# Minibinder variants against Carrier domain-containing protein

Target, Carrier domain-containing protein from Actinomycetes: MTQTLDIERELCGHAAVGEAAVTVDGDRVVAFVVPAGGGLSLRELRAELGTEPDEFVVLTALPLAEDGQPDWAELSRSRKDLTRRRMPYTAPRTDTERYLAALWEDLIGVEDIGADDDFFTLGGHSLLAVRIRMRLQRDHGVTVAPEALFENSVLSEQAAVVDRTREA

Starting binder: SWAEEQFNRGLKFIKTEAEKKPLEAQRYYFKVNKKIQKILNSGEDPKDFQKEILELIVELEKKLQ

All structures were model-generated, and the binding effects were predicted from them rather than measured.

## F7->Y

Computationally, the mutant carrying F7->Y bound less well than the starting design, which remained the incumbent (the best design so far). In helix 1, F7 had rested against target S126 and F150, with a backbone hydrogen bond to S126. The tyrosine mutant could not be placed reliably, so a poor fit for the added hydroxyl was only a possible explanation.

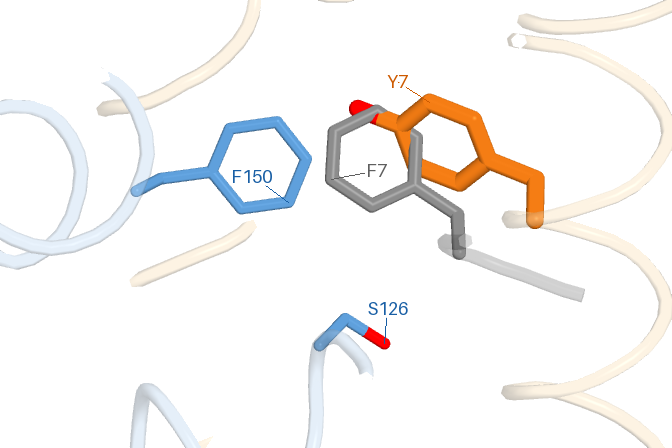
F7->Y overlaid on the earlier pose near target S126 and F150, with the old side chain gray, the new one orange and target residues blue. These views use one predicted model apiece and draw its polar contacts as dashes; the text follows the consensus of the predictions, so the two can differ.

## Q6->Y

For Q6->Y, the predicted verdict on binding was unfavorable. Q6, in helix 1, had packed against target F120 and F150 and hydrogen-bonded to S126, including backbone to backbone. The mutant gave no dependable pose. A rigid ring may have been too bulky where the chains approached so closely.

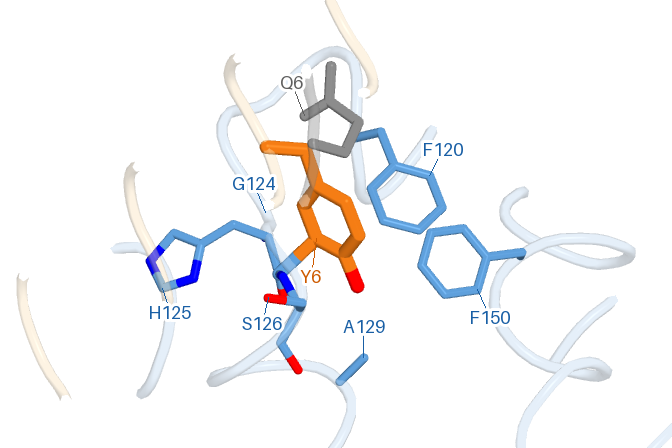
Q6->Y beside target F120, H125, S126 and F150.

## E17->L

With E17->L, the computed binding outlook was likely negative. E17, in helix 1, had no consistent target contact, and the mutant's placement was uncertain, so the contacts did not explain the decline.

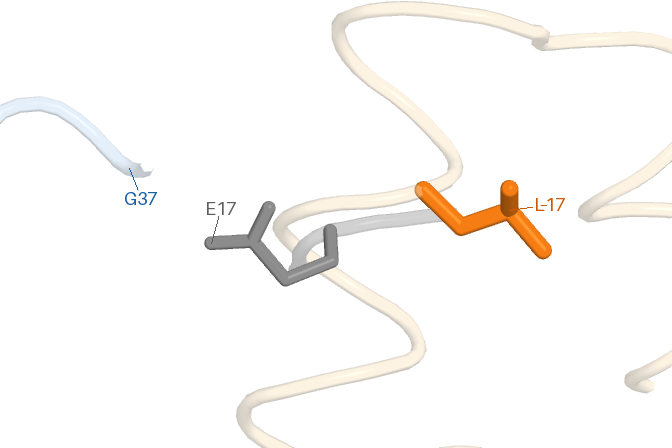
E17->L overlaid on the earlier pose, with target G37.

## V58->E

V58->E merited a look because it improved predicted binding. In helix 3, valine had touched only target V130. Glutamate kept that contact, reached target M134 and formed a salt bridge with R133. Meanwhile, binder E55 lost its own bridge to R133, and binder L54 left target E147. The longer side chain probably suited this patch by laying its carbons along hydrophobic residues while its charged tip met the arginine. This mutant became the incumbent.

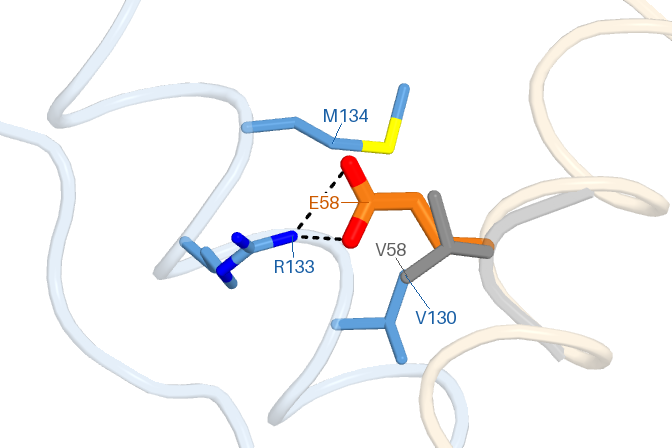
V58->E with target V130, R133 and M134.

## E58->R

The mutant carrying E58->R was computed to bind far worse than the incumbent. No trustworthy pose showed what became of glutamate's contacts with target V130, R133 and M134. Repulsion was a plausible cause, since the change would put a positive charge beside R133.

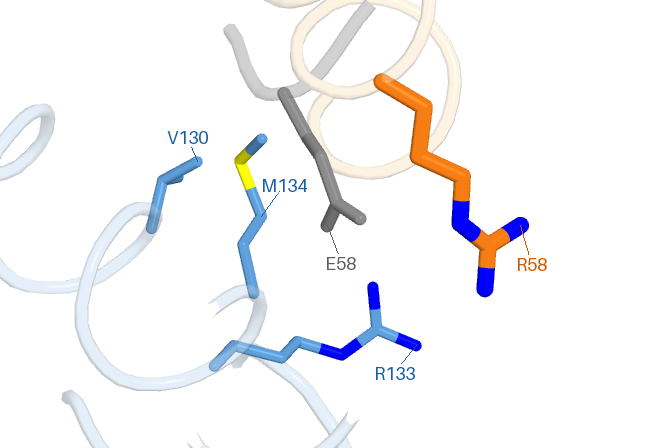
E58->R overlaid on the earlier pose, with target V130, R133 and M134.

## F13->E

For F13->E, the modelled verdict was favorable. In the incumbent, this helix 1 phenylalanine had leaned on target H125. Glutamate instead hydrogen-bonded to H125, packed against target L127 and formed a salt bridge with R131. A flexible chain apparently matched this partly polar surface better than an aromatic ring. The change was carried forward alongside V58->E.

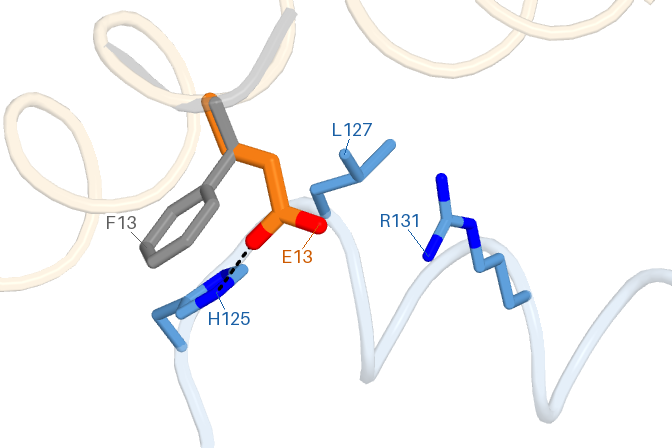
F13->E in the new pose, with target H125, L127 and R131.

## E58->D

The predicted outlook for E58->D was strongly negative. Aspartate retained the contact with target V130 and the salt bridge to R133, but no longer reached M134. Binder F7 and L54 also stopped packing against target S126. Because the charge was unchanged and the side chain was one carbon shorter, the result suggested that reach mattered here.

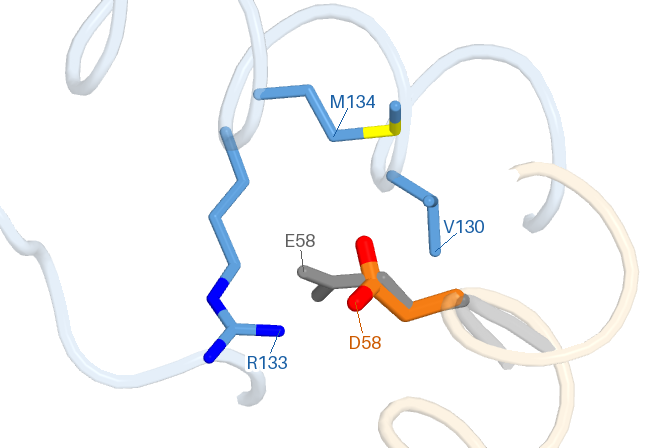
E58->D in the new pose, with target V130, R133 and M134.

## F7->T

F7->T was of interest because it impaired predicted binding. Phenylalanine had covered target S126 and F150 and made a backbone hydrogen bond to S126, whereas threonine only grazed that serine. Binder Q50 also lost its hydrogen bond to target E151. Taken with the tyrosine mutant, this pointed to a preference for a large, fully nonpolar side chain at binder position 7.

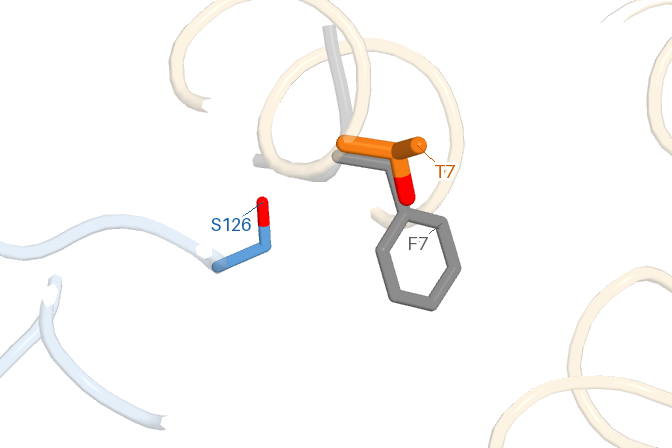
F7->T in the new pose, beside target S126.

## E13->M

In the calculations, the mutant carrying E13->M bound comparably to the incumbent. Methionine lay against target H125 and L127, without glutamate's hydrogen bond to H125 or salt bridge to R131, and binder F7 lost its packing against target S126. Nonpolar contact may have offset the missing polar bonds, implying that charge was dispensable here. The incumbent kept E13.

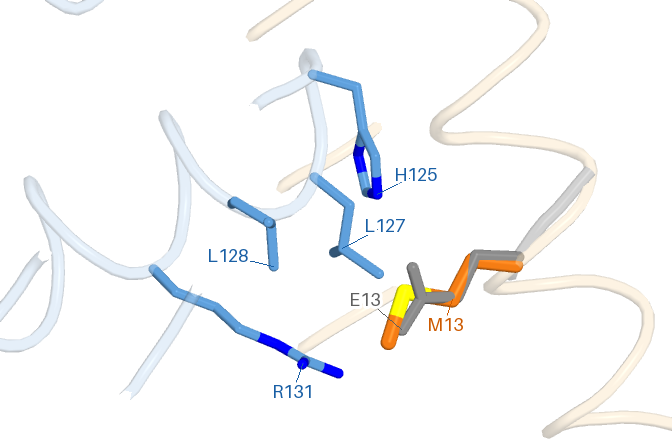
E13->M in the new pose, with target H125, L127, L128 and R131.

## W2->V

For W2->V, the computed verdict was neutral. Near the start of helix 1, tryptophan had touched target F120, while the smaller valine found no lasting partner. That aromatic contact seemed to contribute little in this design. W2 stayed in the incumbent.

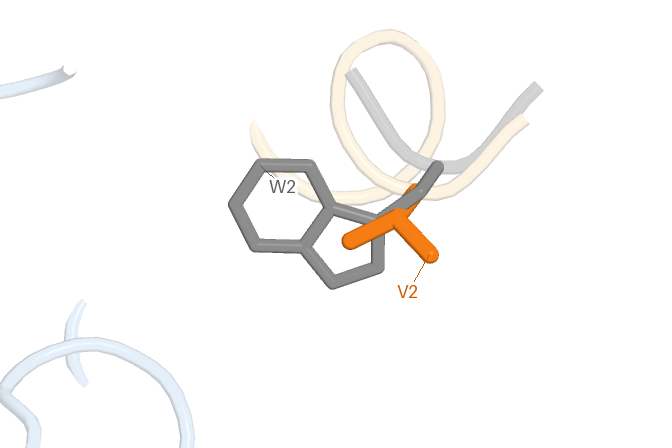
W2->V in the new pose, with no target residue near enough to be drawn.

## R9->N

The modelled binding outlook for R9->N was likely neutral. R9, in helix 1, had hydrogen-bonded to the backbone of target G123 and rested on H125 in the same loop. Asparagine kept only the H125 contact. The lost bond may have been worth little because water can satisfy such groups too. R9 was retained.

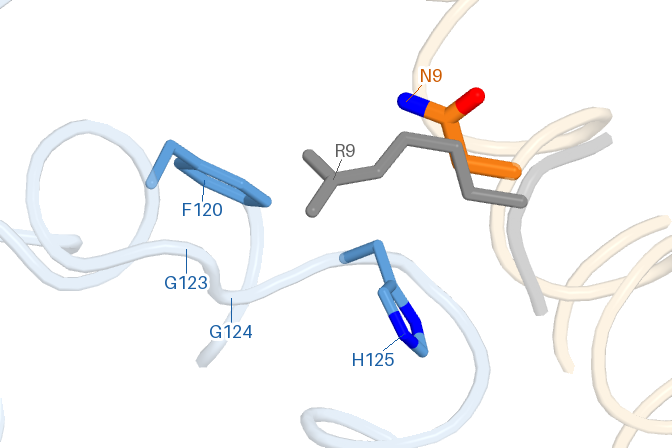
R9->N beside target F120, G123, G124 and H125.

## E58->M

E58->M merited a look because it left predicted binding about the same. Methionine gave up the salt bridge but packed against target V130, R133 and M134. Aspartate had kept the bridge, missed M134 and fared much worse, so spanning this patch appeared more important than carrying a negative charge. The incumbent kept E58.

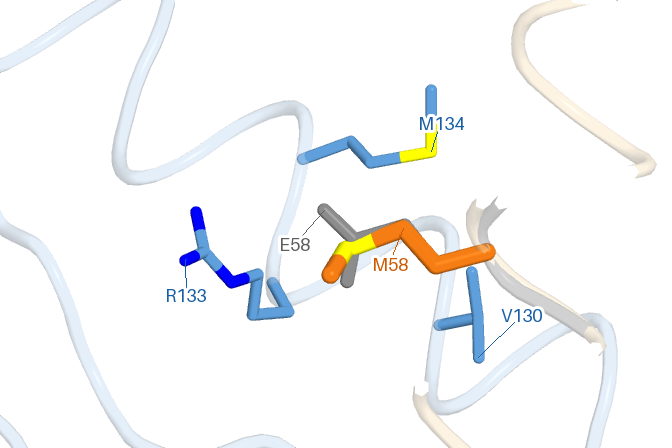
E58->M in the new pose, with target V130, R133 and M134.

## E58->R in the E13 background

With E13 now in place, the mutant carrying E58->R was predicted to bind far worse than the incumbent. Once more, no reliable pose emerged to compare with glutamate's hold on target V130, R133 and M134. Arginine had ample length and neutral methionine had been tolerated, so the positive charge or bulky tip was the likelier problem.

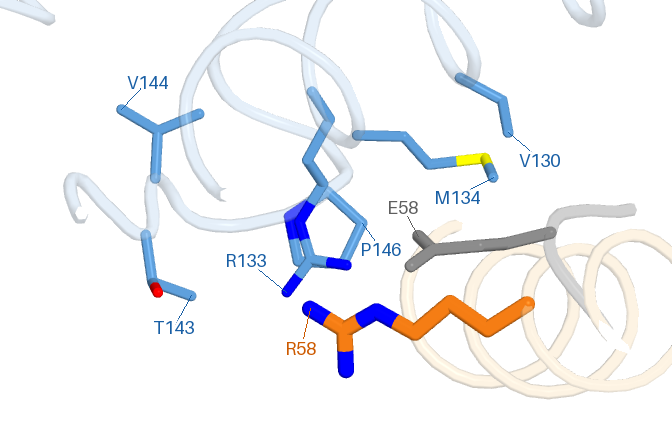
E58->R overlaid on the earlier pose, with target residues including V130, R133, M134 and P146.

## A3->Y

For A3->Y, the predicted verdict was favorable. Alanine, early in helix 1, had only brushed target F150. Tyrosine packed against target F150 and R43 and hydrogen-bonded to E151. Its ring probably filled unused space while its hydroxyl reached a polar partner.

Other contacts shifted too. Binder W2 gained target R43 and R46, and binder Q50 moved its packing from target F150 to E147. Packing was lost between binder F7 and target S126, and between binder K51 and target E147. This mutant became the incumbent.

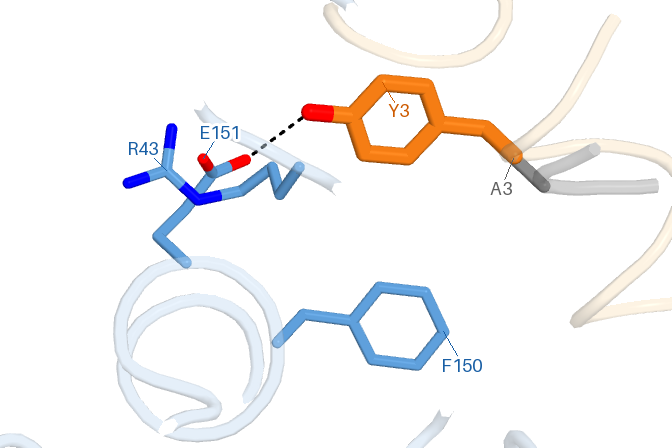
A3->Y with target R43, F150 and E151.

## Q50->N

The computed outlook for Q50->N was strongly negative. In helix 3, glutamine had touched target E147 and hydrogen-bonded to E151. The shorter asparagine kept only E147. Binder Y3 also lost its bond to E151, and binder W2 parted from target R43 and R46. Glutamine's reach may therefore have supported this whole end of the interface.

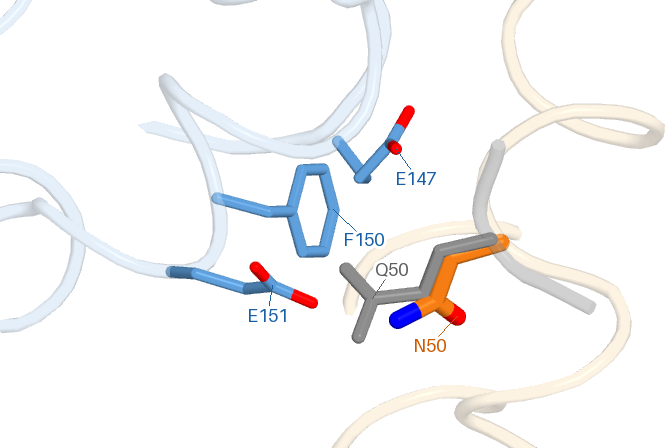
Q50->N with target E147, F150 and E151.

## E13->I

E13->I was of interest because it weakened predicted binding. In this incumbent, E13 hydrogen-bonded to target H125 and touched L127, though it no longer bridged to R131. Isoleucine contacted H125 and L127 without the hydrogen bond, and binder W2 lost target R43 and R46. Since methionine had been tolerated in the previous incumbent, isoleucine's stiff, branched shape seemed a likelier cause than its lack of charge.

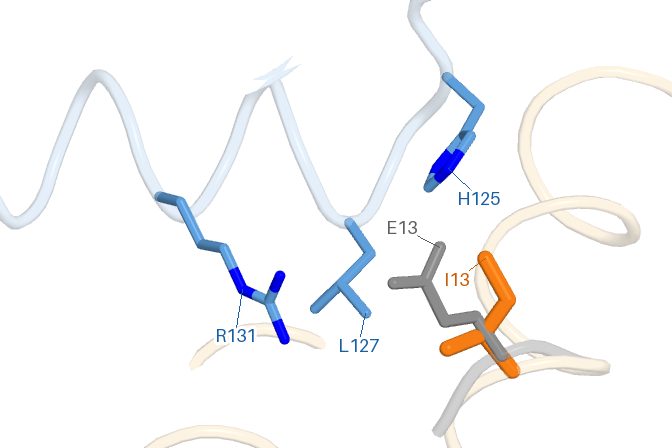
E13->I with target H125, L127 and R131.

## A3->Y/F13->E/V58->E

The best design overall carried A3->Y/F13->E/V58->E. It was predicted to bind far better than the start, and its interface was modelled with confidence.

Final binder: SWYEEQFNRGLKEIKTEAEKKPLEAQRYYFKVNKKIQKILNSGEDPKDFQKEILELIEELEKKLQ

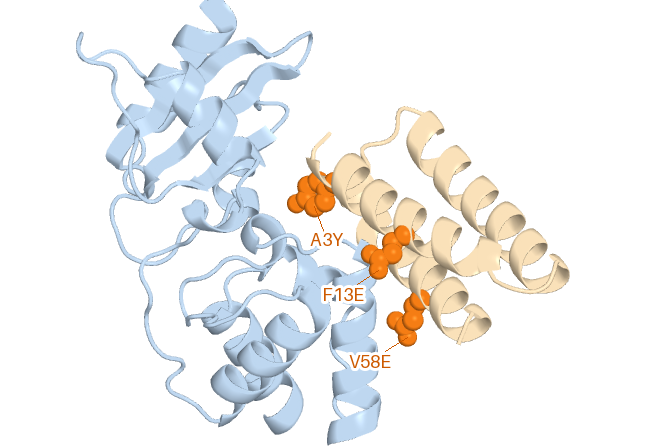
The whole final complex, with the target pale blue, the binder pale orange and the side chains changed by A3->Y/F13->E/V58->E as orange spheres.

## What the predictions favored

On binder helix 1, the predictions favored tyrosine at position 3, glutamine at 6 and phenylalanine at 7, gathered around target F150, with Q6 and F7 also bonding to target S126. Binder position 13 did best with a flexible, unbranched side chain, glutamate or methionine, beside target H125 and L127. Binder E17 was preferred to leucine and formed a salt bridge with target R131 in the final model. Positions 2 and 9 tolerated smaller residues, although both were tested before Y3 was present.

On binder helix 3, length appeared to matter: glutamine at position 50 to reach target E151, and glutamate or methionine at 58 to span target V130, R133 and M134. Binder L54, I57 and E61 also lined the interface but were never varied.

The predictions disfavored shortening binder Q50 or E58 and placing arginine at 58 most strongly. They also argued against tyrosine at 6 or 7, threonine at 7, and phenylalanine or isoleucine at 13.